# Mutations in a minibinder against a Pseudoalteromonas Mor domain protein

The target was a Mor transcription activator domain-containing protein from Pseudoalteromonas.

Target sequence: MAELTIDLAVLPHGVRVYVAVLGVQKALKLLQEHQNRMFYIPAEPGPEHEFSKVFGTDLAMRIAQEHGCKSYQVPTAGKVLAQLRNRQIIEAYKAGAHVNQLVEQFGLTRQHITNLVRQAEPDAAAIEDWLGQRGDGHLQQELF

Starting binder sequence: SSYRLERNIRVLRELIRYAERMVERMKRRGSSEGEIREVEENIRQFKSSLRLLERIREERRRQ

Here is the predicted structure of the unmutated complex.
């Protein structure tokens, strides 16, 4: 099994049902395309309802159990999307992309890109030490 | 961090429960076998990820 690619602890509660029903990849793809959209959710949305056409009738029915008969906003997945973007940056860097190319492609500052790729290259012992030092006041971003 | 790892384990268990309940509802509602199989595949993937995290947790406890 490949390593965990997304830190699940950052999933907002409202996103978790999307991931459970659609799976990680489909949920993130559809949320990236449709986050913050407003839908009126009837008590029993059928397959022809606009929400059902995007996300599927089974998810629509599950959303209706808690949010039926009112307006519902597709949750923001900003933290999860940022993690996916950061992974894409790290993978491109490992594949040989220059920092300048990554700055242009992703629209982030050079410092931000440099910090991301530096974090992606710690040796195994440093990672193990960082995880062991979490509660000592040395603030570092958690890996999971 | 052990703290963050434990949170991820808890979220995976929650996702598994949600997906298992969804499969039960889909079966009662008569959803297609293909739709049910997609959710069942999600469950398998979540369980595989959970086993990985549990192995990492066990390795840390030994170190």
């Amino acid at each position: 099994m490949a390593e965990l690619t997304i830190d699940l602890a950052v999933l907002p509660h409202g996103v978790r049902v999307y991931v459970a029903v659609l799976g990680v990849q489909k949920a993130l793809k559809l949320l990236q395309e449709h986050q913050n959209r407003m839908f009126y959710i009837p008590a029993e949305p059928g397959p022809e309802h606009e929400f059902s056409k995007v996300f599927g009738t089974d998810l629509a029915m599950r959303i209706a159990q808690e949010h039926g008969c009112k307006s519902y906003q597709v949750p923001t997945a900003g933290k999860v999307l940022a993690q996916l973007r950061n992974r894409q940056i790290i993978e491109a860097y490992k594949a040989g992309a220059h920092v300048n190319q990554l700055v242009e492609q992703f629209g982030l500052t050079r410092q931000h890109i440099t910090n991301l790729v530096r974090q992606a290259e710690p040796d195994a012992a440093a990672i193990e030490d960082w995880l062991g030092q979490r509660g000592d006041g040395h603030l570092q971003q958690e890996l999971f | 961090s052990s703290y963050r790892l434990e949170r991820n384990i808890r979220v995976l268990r929650e996702l598994i429960r949600y997906a298992e309940r969804m499969v039960e509802r889909m079966k009662r509602r008569g959803s297609s076998e293909g739709e049910i199989r997609e959710v069942e595949e999600n469950i398998r993937q979540f369980k595989s990820s959970l086993r990985l995290l549990e192995r990492i947790r066990e390795e840390r406890r030994r170190q």

All structures and outcomes were computed rather than measured, with each effect judged by comparing predicted interfaces.

## A19I

A19I gave a large predicted loss against the parent sequence (the best design so far, here the starting binder). Ala19, in the binder's first helix, had rested against target Ala20. The mutant had no reliable pose, but branched isoleucine probably needed more room than this close approach allowed.

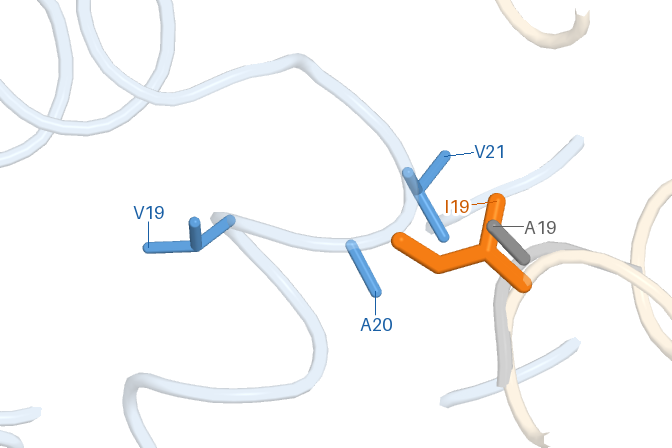
A19I laid onto the parent's pose near target Val19, Ala20 and Val21, with the old side chain gray, the new one orange and target residues blue. Dashes in these pictures mark polar contacts in a single prediction; the discussion ignores those that don't recur across predictions.

## R4L + V11E + Y18M

R4L + V11E + Y18M was predicted to bind far worse and could not be placed with confidence. In the parent's first helix, Arg4 had formed a salt bridge with target Asp7, Val11 had touched target Leu8, and Tyr18 had lain against target Ala20 and Arg62. Losing the ion pair or putting a charge beside leucine could each have been costly.

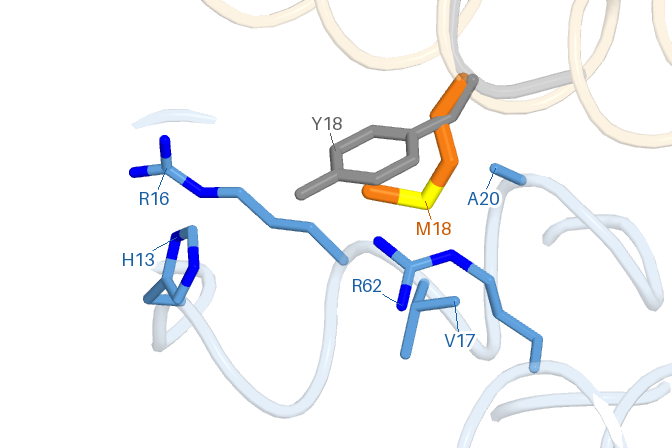
Y18M laid onto the parent's pose, with target His13, Arg16, Val17, Ala20 and Arg62.

## R7K

R7K was predicted to improve binding and was carried forward. Lysine kept the first helix's packing against target Ala9 but lost arginine's hydrogen bond to that residue's backbone. The contacts did not explain the gain.

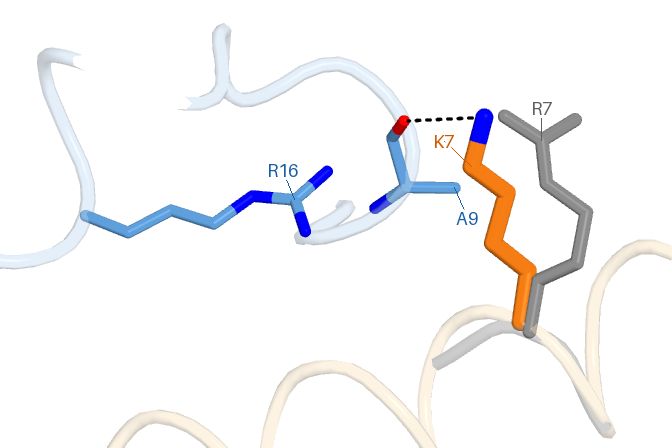
R7K beside target Ala9 and Arg16.

## R10E + R25F

R10E + R25F produced a predicted gain and became the parent sequence. Binder position 10 had no persistent target contact before or after. Arg25, late in the first helix, had sat near the like charge of target Arg62, whereas Phe25 packed against target Met61, Arg62 and Gln65. Exchanging repulsion for aromatic packing was a plausible cause, though neither mutation was tested alone. Binder Glu14 and Tyr18 also gained hydrogen bonds to target His13, while Tyr18 left target Ala20.

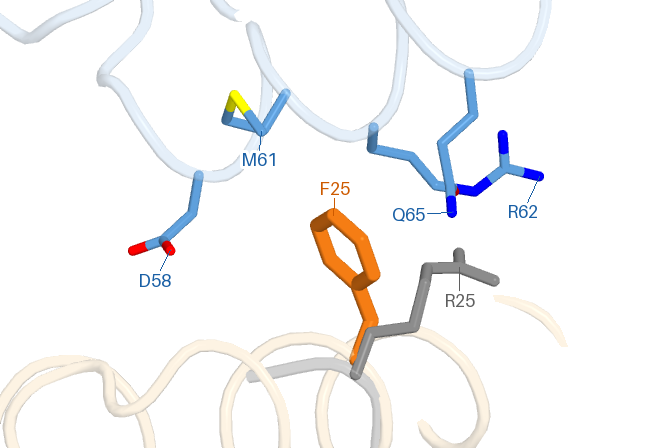
R25F with target Asp58, Met61, Arg62 and Gln65, the old binder laid onto the new pose.

## F46A

F46A was predicted to be very harmful. Phe46, in the binder's second helix, had covered target Val19 and Ala20, which alanine no longer reached. The pose shifted, and binder Leu15 and Asn42 also lost contact with target Ala20, suggesting that the ring helped seat both helices.

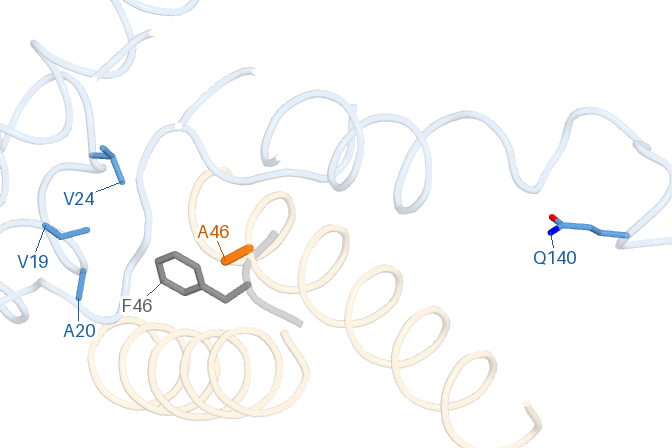
F46A with target Val19, Ala20, Val24 and Gln140.

## F25I + M26F

F25I + M26F was a much poorer predicted binder. Ile25 held none of phenylalanine's contacts with target Met61, Arg62 and Gln65. Phe26 kept methionine's contact with target Asp58 and added target Val21, but the pose moved and binder Met22 lost Val21. The neighbouring ring apparently could not substitute for Phe25, or itself disturbed the fit.

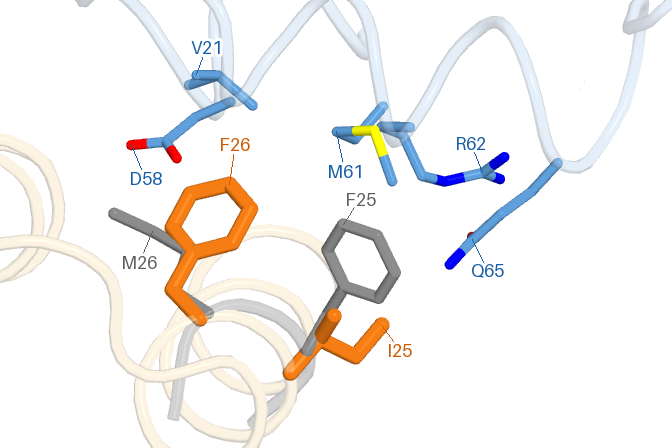
F25I + M26F with target Val21, Asp58, Met61, Arg62 and Gln65.

## Q45N

Q45N was predicted to be harmless but no improvement, and was not retained. Neither amide at this second-helix position engaged the target consistently. The hydrogen bond from binder Glu14 to target His13 disappeared, so it probably mattered little.

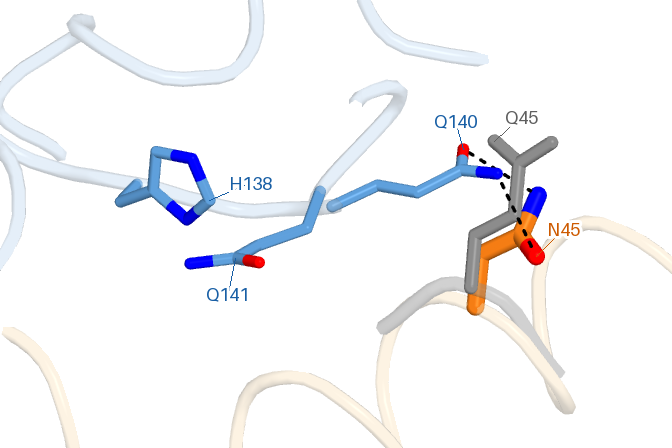
Q45N with target His138, Gln140 and Gln141.

## A19S

A19S was predicted to impair binding severely. Serine replaced alanine's packing on target Ala20 with a hydrogen bond to its backbone. The pose shifted, and binder Asn42 lost its own bond to that backbone. Since serine is barely larger than alanine, polarity as well as size seemed to matter here.

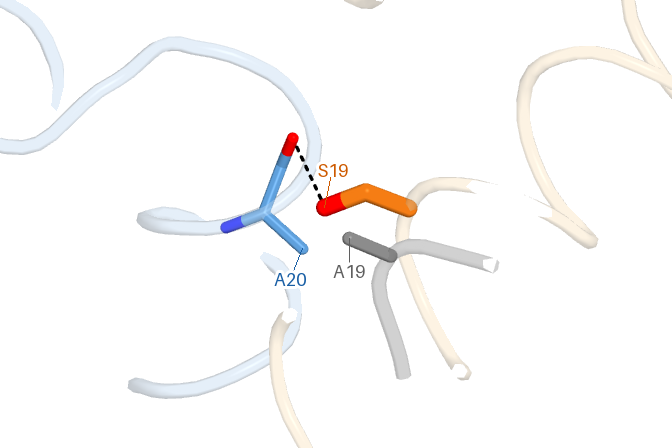
A19S beside target Ala20.

## Y18R + E35A + S49Q

Y18R + E35A + S49Q was predicted to bind better, and all three mutations entered the parent sequence. Arg18 kept tyrosine's hydrogen bond to target His13 and packing on target Arg16, but lost target Val17. In the second helix, Ala35 only grazed target Asp58, removing the like charge that glutamate had placed nearby, and position 49 remained without lasting contact. Relief of repulsion may have helped, but no mutation was isolated.

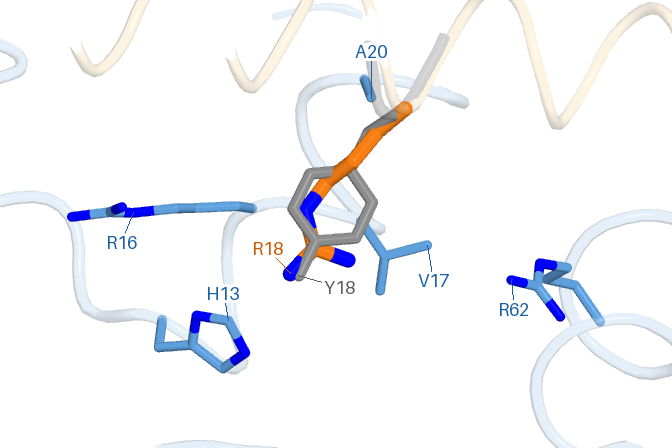
Y18R with target His13, Arg16, Val17, Ala20 and Arg62.

## R4I + V39M + N42W

R4I + V39M + N42W brought a large predicted loss, with no dependable pose. Isoleucine could not keep Arg4's salt bridge to target Asp7. In the second helix, Val39 had just brushed target Ala20 and Val21, and Asn42 had hydrogen-bonded to their backbone. The larger replacements may have crowded this spot.

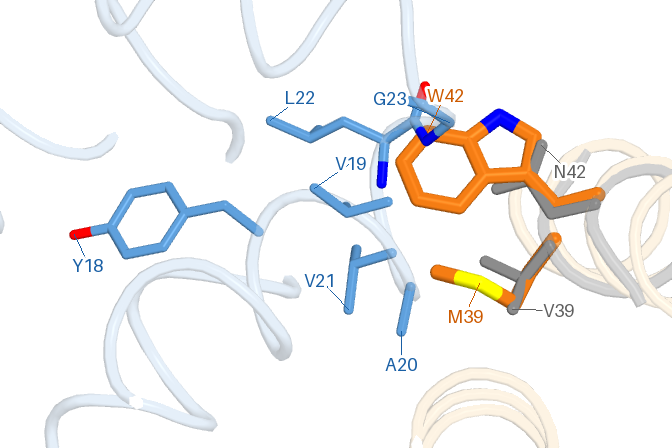
N42W + V39M laid onto the parent's pose, with target Tyr18, Val19, Ala20, Val21, Leu22 and Gly23.

## A19N

A19N was predicted to bind much worse, and its placement was uncertain. Asparagine is both larger and more polar than alanine, so the result agreed with the inference that target Ala20 suited a small, nonpolar partner at this position.

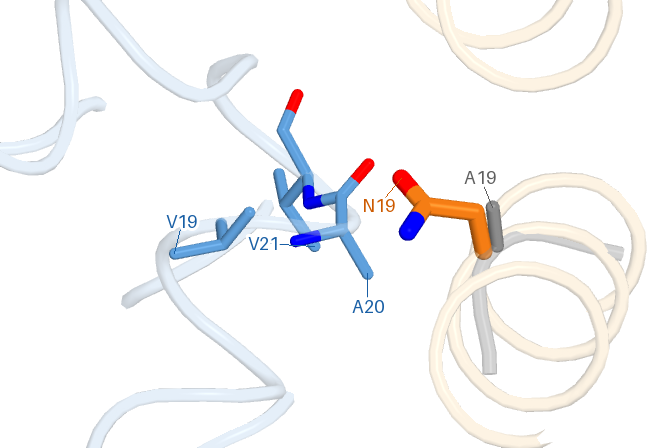
A19N laid onto the parent's pose, with target Val19, Ala20 and Val21.

## L15M + M22R

L15M + M22R was predicted to be strongly harmful. In the first helix, Met15 kept leucine's contacts with target Val19 and Ala20 but exchanged target Leu11 and Arg16 for Leu8. Arg22 formed a salt bridge with target Asp58 while giving up methionine's packing on target Val21 and Arg62. The pose shifted, and binder Glu14 and Arg18 lost target Arg16. The new ion pair apparently did not offset these losses.

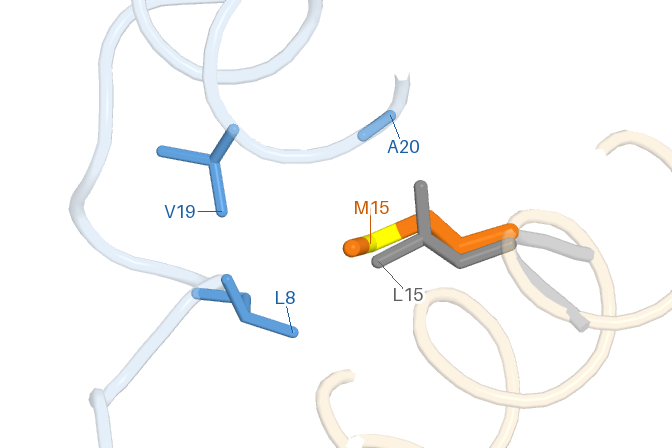
L15M with target Leu8, Val19 and Ala20, the old binder laid onto the new pose.

## N8H + L15Y + R60K

N8H + L15Y + R60K was a far poorer predicted binder and yielded no trustworthy pose. Binder Asn8 had hydrogen-bonded to target Asp7 and the Leu8 backbone, and binder Leu15 had nestled among target Leu11, Arg16, Val19 and Ala20. Either ring may have fitted badly. Binder Arg60 had no stable contact to lose.

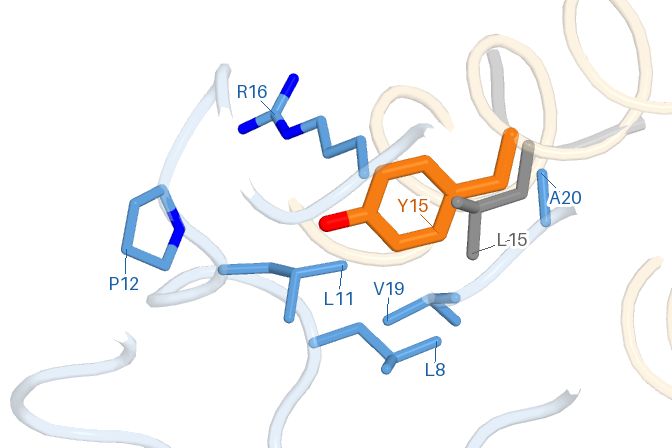
L15Y laid onto the parent's pose, with target Leu8, Leu11, Pro12, Arg16, Val19 and Ala20.

## N42M

N42M alone caused a large predicted loss, leaving the pose unresolved. Methionine lacks the amide with which Asn42 had bonded to the backbone of target Ala20 and Val21. Backbone groups at the end of a helix often need polar partners, which could explain the sensitivity.

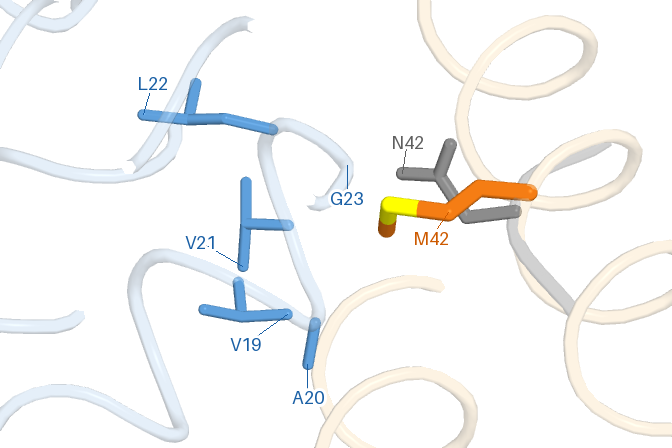
N42M laid onto the parent's pose, with target Val19, Ala20, Val21, Leu22 and Gly23.

## A19K + R29I + F46M

A19K + R29I + F46M was predicted to impair binding greatly, and no reliable pose emerged. Binder Arg29 had paired with target Asp58 and packed on target Met61, and isoleucine removed its charge. The other mutations put a long, charged chain at position 19 and took away the ring at 46, both already sensitive sites, so the cost of R29I remained unknown.

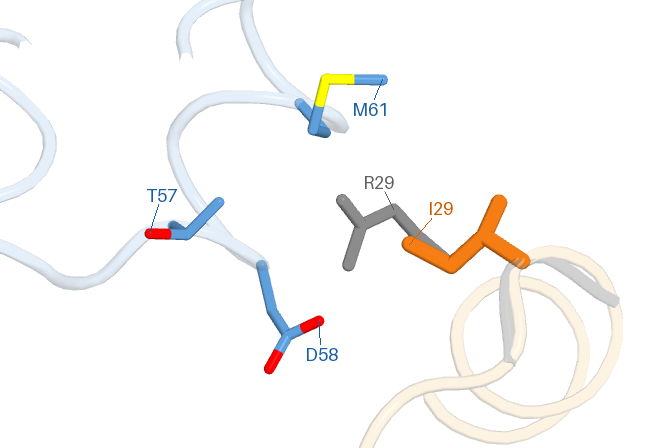
R29I laid onto the parent's pose, with target Thr57, Asp58 and Met61.

## V11L + L12K + R60K

With V11L + L12K + R60K, predicted binding was far worse and the pose uncertain. Binder Val11 and Leu12 had both packed on target Leu8, with Val11 also touching target Arg16. Extra bulk or a charge at this hydrophobic contact seemed a likelier cause than the conservative change at position 60, outside the interface.

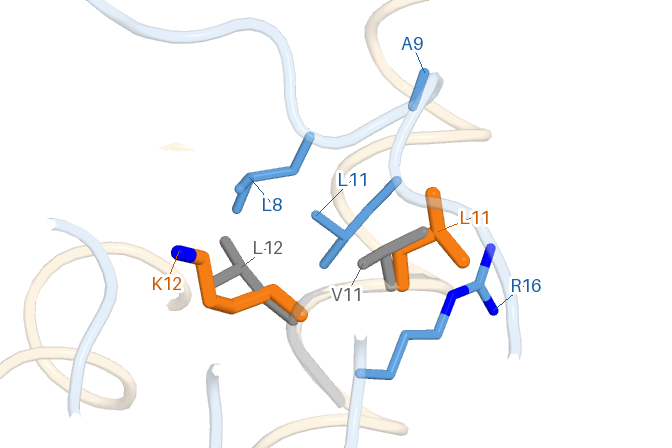
V11L + L12K laid onto the parent's pose, with target Leu8, Ala9, Leu11 and Arg16.

## V39M + N42F

V39M + N42F led to a large predicted loss and no credible pose. Like methionine, phenylalanine could not supply Asn42's hydrogen bonds to the target's Ala20 and Val21 backbone. That could suffice as an explanation, leaving the effect of lengthening binder Val39 unclear.

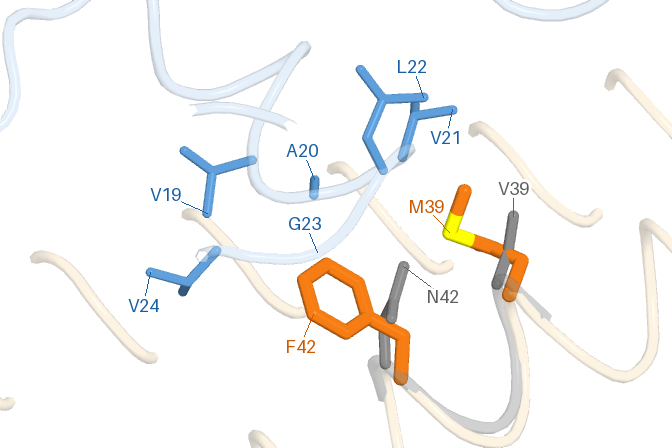
N42F + V39M laid onto the parent's pose, with target Val19, Ala20, Val21, Leu22, Gly23 and Val24.

## The final design and the target's preferences

The best design carried R7K + R10E + Y18R + R25F + E35A + S49Q. It was predicted to bind far better than the starting binder, with a confidently modelled interface.

Final binder sequence: SSYRLEKNIEVLRELIRRAERMVEFMKRRGSSEGAIREVEENIRQFKSQLRLLERIREERRRQ

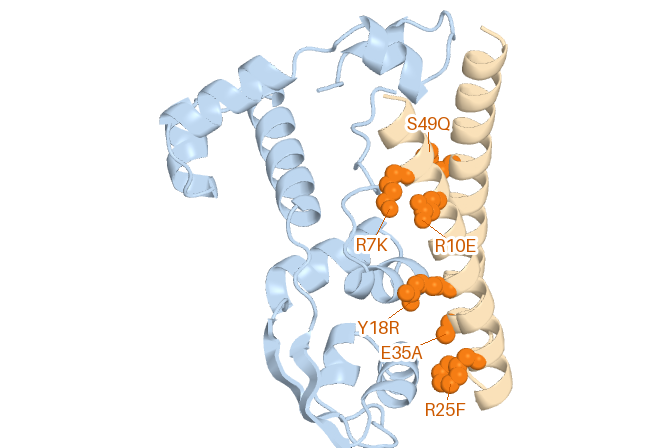
The final complex, with the target pale blue, the binder pale orange and side chains that differ from the start as orange spheres.

The predictions favored a close fit around target Val19, Ala20 and Val21. Single mutations gave the firmest evidence, supporting small, nonpolar alanine at binder position 19, a hydrogen-bonding amide at 42 and a large hydrophobic ring at 46. Lysine was also preferred to arginine at 7.

Combined mutations gave more tentative support to hydrophobic Val11, Leu12, Leu15 and Met22 in the binder, and to Phe25 against target Met61, Arg62 and Gln65. The best design also kept Arg4 and Asn8 at target Asp7, Glu14 at target Arg16, and Arg29 at target Asp58, with Arg18 bonded to target His13. The predictions argued against bulk or polarity at binder position 19, hydrophobic replacements at 42 and loss of the ring at 46, and less directly against charge beside target Leu8 and like charges near target Asp58 and Arg62.